# Substitutions in a minibinder against a PepSY domain-containing protein

The target is a PepSY domain-containing protein from Siccirubricoccus.

Target sequence: MRIVLTFLLLLATSALAQEPAWLTPDQVRIVLQARGFTDIEGLERQGNDFVVRQAKRYGTPVRDLRLDAVTGQPREAPLLTEAQAREMLRDRGYTEVTEIGREGDTIHLRAVREGTPTEISIDARTGVVKR

Starting binder sequence: QEEEEEEYLSEEELKKAIEKAAEEAKKNGMSKKERKIIFAELLDRALENGSSAVVKLIIKALQ

Structure prediction before any mutation:
Amino acid sequence: MRIVLTFLLLLATSALAQEPAWLTPDQVRIVLQARGFTDIEGLERQGNDFVVRQAKRYGTPVRDLRLDAVTGQPREAPLLTEAQAREMLRDRGYTEVTEIGREGDTIHLRAVREGTPTEISIDARTGVVKR
Amino acid sequence: QEEEEEEYLSEEELKKAIEKAAEEAKKNGMSKKERKIIFAELLDRALENGSSAVVKLIIKALQ
């Protein structure tokens, strides 16, 4: 009776080969640090989210951050200020960051990177840079 | 509008680009600050897209 063993191997392979989809707390901390967060306190998973009780982002206090535990995508985070957007660009190697305008949730700046002037738009909700 | 669509790489193309950039960073002995400069923008895009596999690759490259 060897059919049962082959069937169990297929089931075990399928079930055991699937890994948890969630990021680990250490991975989430790395994501947050790369995005300008410091002084991270109270990082824990709650269901399908990670929550951060308290942190700073580019020096500004933030509370009760919530991130998708699978993707790390933030939910309802405070909008970036123009000052935070300038610090974000400086942290990413831009210099001479000038000319601040804002249209809704889009922050417009000029800056220099590697000697090349460029105009940059930043989504204040996500921090995504468009060149 | 076309410029924004040209920035949407397929998940496989993005993974390959990240892996190549990580290999170059290792070969060049880049500091963590230099790696942050390269990978933070890619991380923001991966997070917006909800691409957990790509996010994990970038995390590895930042370490």

All structures and binding outcomes described here are computed predictions, not measurements.

## 1. E41M/E48W

With the substitutions E41M/E48W, the binder is predicted to bind much less strongly. In the starting design, which is the incumbent, both residues lie on helix 2: Glu41 rests against target Val129, while Glu48 touches target Val128 and makes a backbone hydrogen bond to target Gln73. The variant cannot be placed reliably on the target. Lost charge or added bulk could be responsible, at either position.

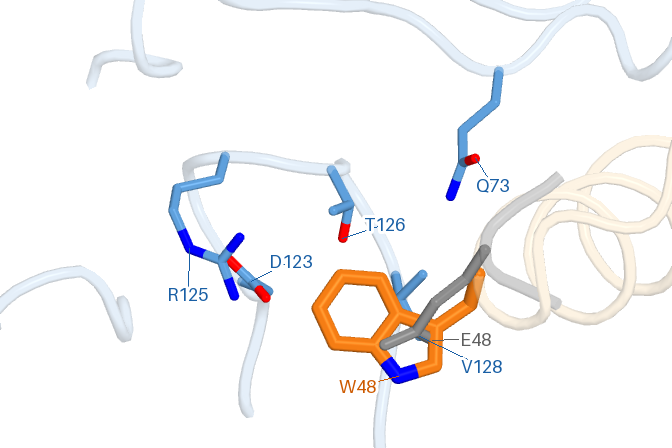
E48W overlaid on the incumbent's pose, with the old side chain gray, the new one orange and target residues, including Gln73, Asp123 and Val128, blue. In every panel, a dashed line is a polar contact in that particular model; the description keeps to bonds found in a majority of the models.

## 2. G50Y

Next to the incumbent, the G50Y variant is expected to bind worse. Binder Gly50 sits in a loop and grazes target Thr71, whereas the tyrosine finds no lasting partner. Contacts appear elsewhere, including a hydrogen bond from binder Glu41 to target Tyr94, so the contacts do not readily explain the decline. The loop may need a backbone shape that glycine adopts most easily.

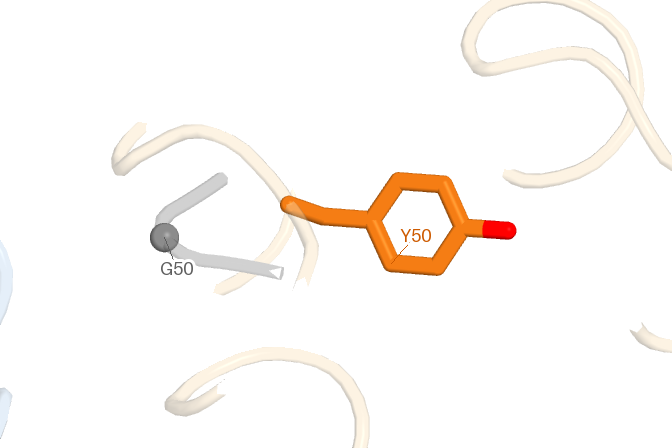
G50Y with the incumbent overlaid on the new pose and no target residue near enough to draw.

## 3. L43E/D44M

Consider L43E/D44M, which greatly harms predicted binding. On binder helix 2, Leu43 lies against target Val31 and Arg35, and Asp44 forms salt bridges with target Arg35 and Arg92. The substitutions put a charge beside a hydrophobic valine and remove one from the arginines, and no dependable binding mode remains. Either mismatch might be enough.

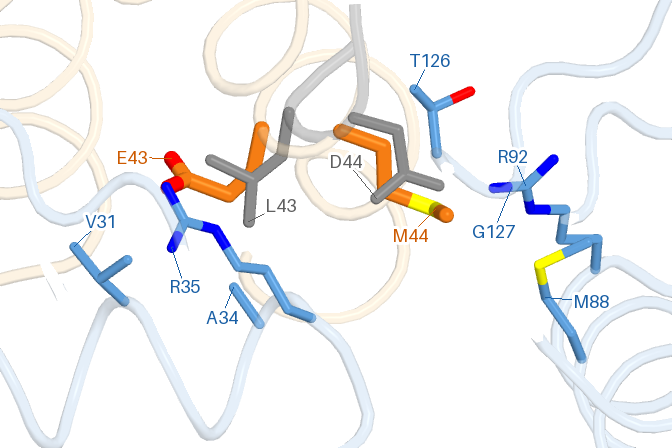
L43E/D44M with target residues including Val31, Arg35 and Arg92.

## 4. E4D

If the binder carries E4D, it is predicted to bind about as strongly as before. Binder position 4 lies in a loop near the N terminus, where neither glutamate nor aspartate keeps contact with the target. Shortening this side chain while preserving its charge apparently matters little, and the incumbent stays.

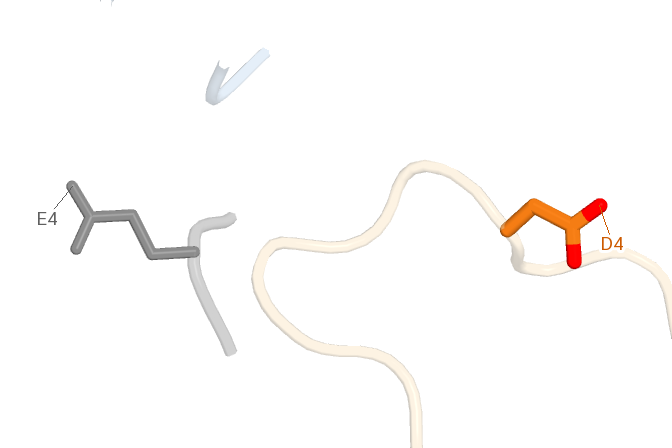
E4D with the incumbent overlaid on the new pose and no target residue within drawing range.

## 5. K36L

Compared with the incumbent, the K36L variant has worse computed binding. Lys36, on binder helix 2, touches target Ala34 and forms a salt bridge with target Asp91. Leucine instead meets target Gln33 and Ala34, and the binder shifts. Binder Lys33 takes over the salt bridge, but binder Ala40 parts from target Arg92 and binder Glu41 from target Val129. In this sequence context, the rearrangement seems to cost more than leucine provides.

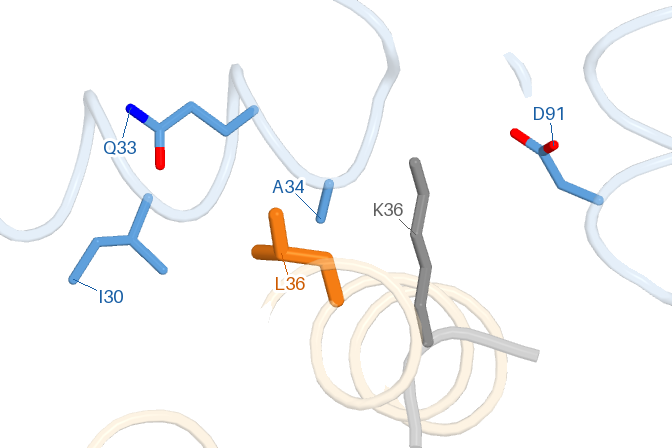
K36L with target Ile30, Gln33, Ala34 and Asp91.

## 6. D44S

Now take D44S, which severely weakens predicted binding. Serine is short and neutral, so it cannot reproduce the salt bridges from binder Asp44 to target Arg35 and Arg92, and the variant has no reliable placement. Because this substitution stands alone, it suggests that the carboxylate anchors helix 2 and that polarity alone is insufficient.

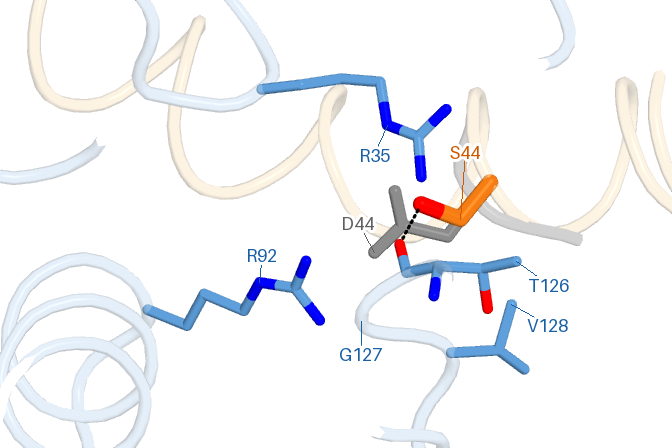
D44S with target residues including Arg35, Arg92 and Val128.

## 7. A40Y/V55N

Introducing A40Y/V55N is expected to make binding far weaker. Binder Ala40 on helix 2 sits against target Arg92, and tyrosine extends to target Ala34 and Asp91 as well. On helix 3, binder residue 55 only brushes the target as either valine or asparagine. The binder moves, and its Lys36 loses hold of target Ala34 and Asp91. The large ring may displace helix 2, although the asparagine could share the blame.

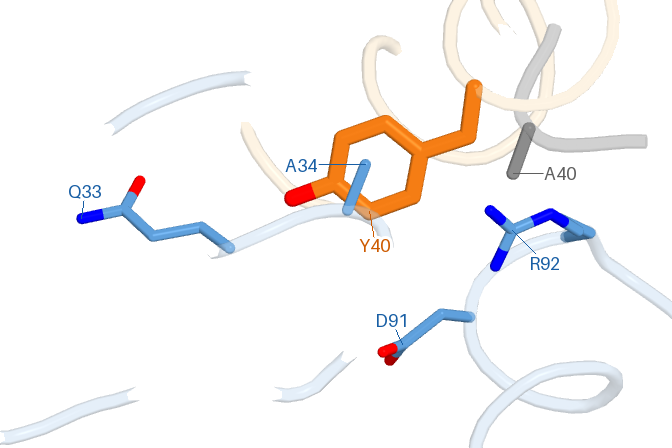
A40Y with target Gln33, Ala34, Asp91 and Arg92.

## 8. E4D/I59A

Beside the incumbent, the E4D/I59A variant is predicted to bind far worse. Ile59, on binder helix 3, covers target Gln27, Ile30 and Val31, whereas alanine reaches only Gln27. Binder residue 4 still has no lasting contact. Since E4D alone is roughly neutral, the likely cause is the loss of hydrophobic packing against the target helix.

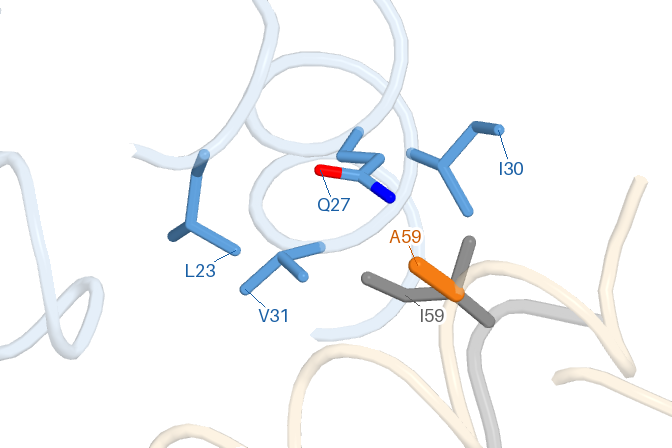
I59A with target Leu23, Gln27, Ile30 and Val31.

## 9. S52Y

Turning to S52Y, modelled binding suffers greatly. Ser52, on binder helix 3, fits against target loop residues Val70 and Thr71. Tyrosine gives up Thr71 and reaches target Pro20, Ala21 and Leu23, hydrogen bonding to the Ala21 backbone. The binder shifts, separating its Lys36 from target Asp91 and its Glu41 from target Val129. Accommodating the ring appears to compromise the overall fit despite the new local contacts.

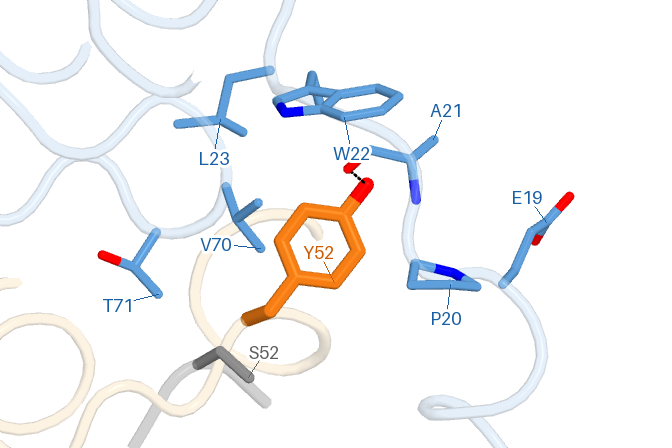
S52Y with target residues including Pro20, Ala21, Leu23 and Val70.

## 10. V55T/L62Y

A binder bearing V55T/L62Y is predicted to bind much less strongly. Both sites are on binder helix 3. Thr55 gains contact with target Leu23, but Tyr62 fails to keep the leucine's packing against target Ile30. Binder Lys36 and Ala40 also lose their contacts. Leucine may suit the aliphatic Ile30 better, but the effects of the two substitutions cannot be separated.

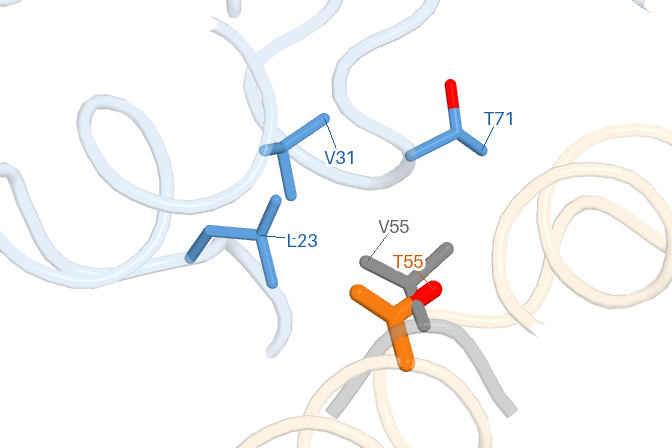
V55T with target Leu23, Val31 and Thr71.

## 11. S52H/Q63Y

The S52H/Q63Y variant is expected to bind about as well as the incumbent, which is retained. Binder His52 keeps target Thr71 but leaves Val70, and the binder's terminal Tyr63 touches target Ile30 as glutamine did. Binder Phe39 now settles against target Ile30, Val31 and Ala34, perhaps offsetting contacts lost by binder Lys36 and Glu41. Those losses, shared with several poorer variants, are evidently not decisive alone.

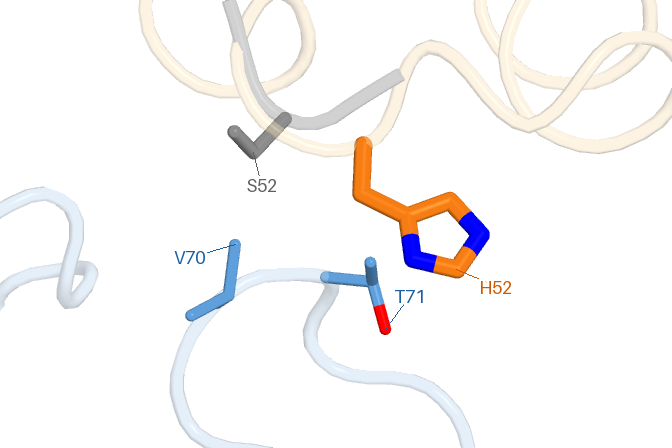
S52H with target Val70 and Thr71, the incumbent overlaid on the new pose.

## 12. L47Y

Consider next L47Y, which sharply reduces predicted binding. Leu47, on binder helix 2, nestles among target Val31, Arg35 and Gly72, with a backbone hydrogen bond to target Gln73. Tyrosine trades that bond for one to the backbone of target Thr71. Along the same helix, binder Lys36 loses its salt bridge and Ala40 and Glu41 lose their packing, suggesting that the longer ring keeps the helix from seating well.

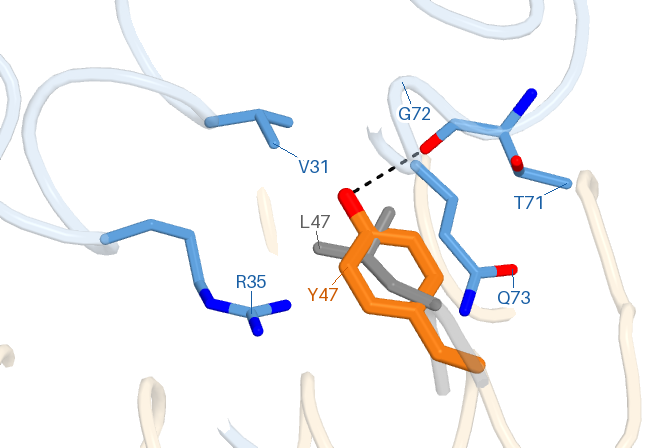
L47Y with target Val31, Arg35, Thr71, Gly72 and Gln73.

## 13. E41R/V55T

If the binder receives E41R/V55T, its computed binding becomes far weaker. Binder Glu41 formerly touched target Val129, and Val55 only skimmed the target; the variant yields no trustworthy complex. Reversing the charge at position 41 could cause repulsion from target arginines such as Arg92. However, V55T also occurs in the much weaker variant 10 and may contribute.

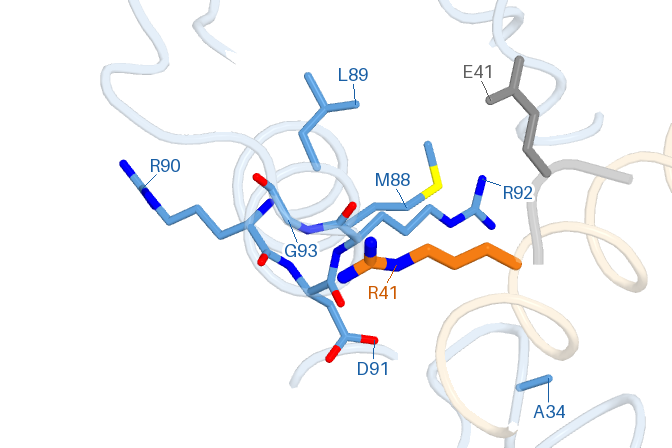
E41R overlaid on the incumbent's pose, with target residues including Asp91, Arg92 and Gly93.

## 14. E4W/V55H

Relative to the incumbent, the E4W/V55H variant is predicted to bind far worse. No convincing bound arrangement emerges. Binder Glu4 had no stable target contact, whereas binder Val55 lay just within reach of target Val31 and Thr71. A larger, more polar histidine at that margin is the likelier cause, although neither substitution is tested alone.

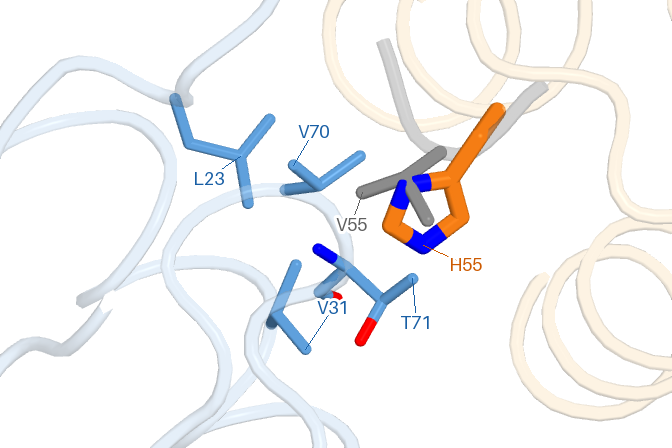
V55H with target Leu23, Val31, Val70 and Thr71.

## 15. K15Q/A40G

Now take K15Q/A40G. It improves predicted binding, and this variant becomes the incumbent. Binder residue 15, on helix 1, has no lasting target contact before or after. Removing the methyl group at binder position 40 lightens its contact with target Arg92. Meanwhile, binder Ile37 gains target Gly93, and binder Glu41 gains a hydrogen bond to target Tyr94 and a salt bridge with target Arg113. Glycine plausibly makes room for its neighbors to engage, though a role for K15Q cannot be excluded.

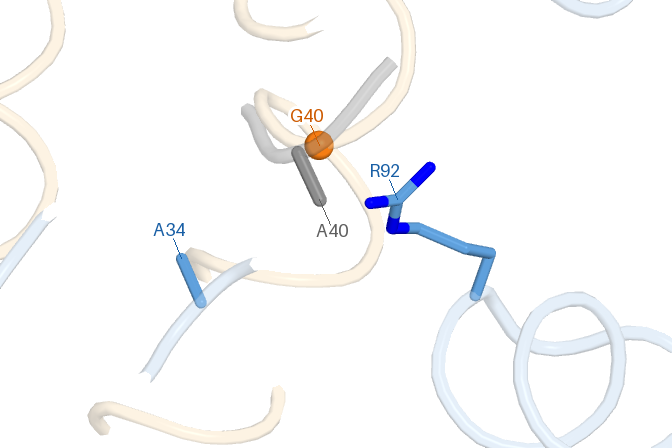
A40G with target Ala34 and Arg92.

## 16. G40D/G50N

Adding G40D/G50N to the new incumbent is expected to weaken binding greatly. Binder Asp40 presses against target Arg92 without forming a salt bridge, and binder Asn50, like the glycine, only grazes the target. The binder shifts, separating its Ile37 from target Gly93 and breaking the hydrogen bond from its Glu41 to target Tyr94. Either site may need the compactness of glycine, and neither substitution is kept.

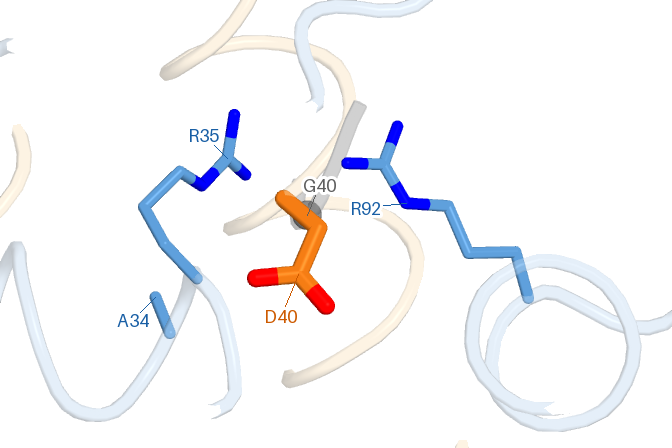
G40D with target Ala34, Arg35 and Arg92, the incumbent overlaid on the new pose.

## 17. K36L

Next to the incumbent carrying K15Q/A40G, the K36L variant is predicted to bind better, and it is kept. Binder Leu36 gives up the lysine's salt bridge but remains against target Ala34 and Asp91. Binder Glu41 gains packing with target Arg92 and Tyr94, although binder Leu43 loses target Val31 and binder Asp44 loses target Gly127.

The same substitution lowers predicted binding in variant 5, where the binder shifts. Here, the added interactions of binder Ile37 and Glu41 may hold helix 2 in place, making the salt bridge dispensable. The value of a substitution can depend on the rest of the sequence.

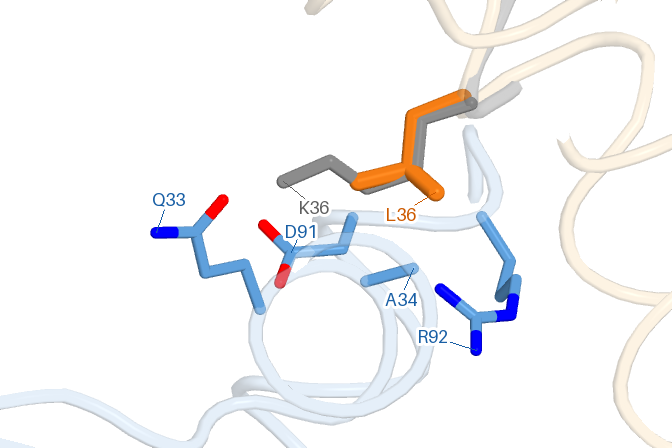
K36L with target Gln33, Ala34, Asp91 and Arg92.

## What the predictions favor

The best design overall carries K15Q/K36L/A40G. It is predicted to bind better than the starting design, with a confidently modelled interface.

Final binder sequence: QEEEEEEYLSEEELQKAIEKAAEEAKKNGMSKKERLIIFGELLDRALENGSSAVVKLIIKALQ

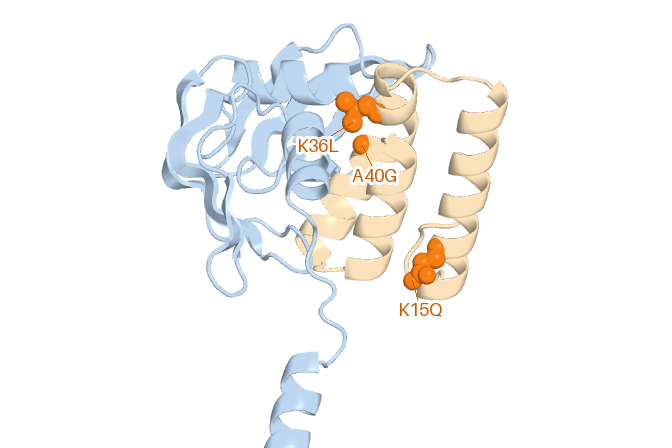
The whole final complex, with the target pale blue, the binder pale orange and side chains that differ from the start as orange spheres.

On binder helix 2, the predictions favor acidic side chains facing the target's arginines. Binder Asp44, paired with target Arg35 and Arg92, has the clearest support. Binder Glu41 pairs with target Arg113 and Arg131 and hydrogen bonds to target Tyr94.

They also favor aliphatic packing around target Ile30 and Val31, supplied by binder Leu47, Ile59 and, less certainly, Leu62. Small residues appear to suit the other sites: glycine at binder positions 40 and 50, and serine at 52, where histidine is tolerated alongside Q63Y. Leucine at binder position 36 is favored with K15Q/A40G present, but not in the starting sequence.

The predictions argue against removing the charge of binder Asp44, trimming Ile59 to alanine, or placing tyrosine at positions 47, 50 or 52. Paired substitutions give more tentative warnings against enlarging binder residue 40 or replacing Glu41, Leu43, Glu48 or Val55. Above all, they favor side chains that let the binder's acidic and hydrophobic patches meet the target together.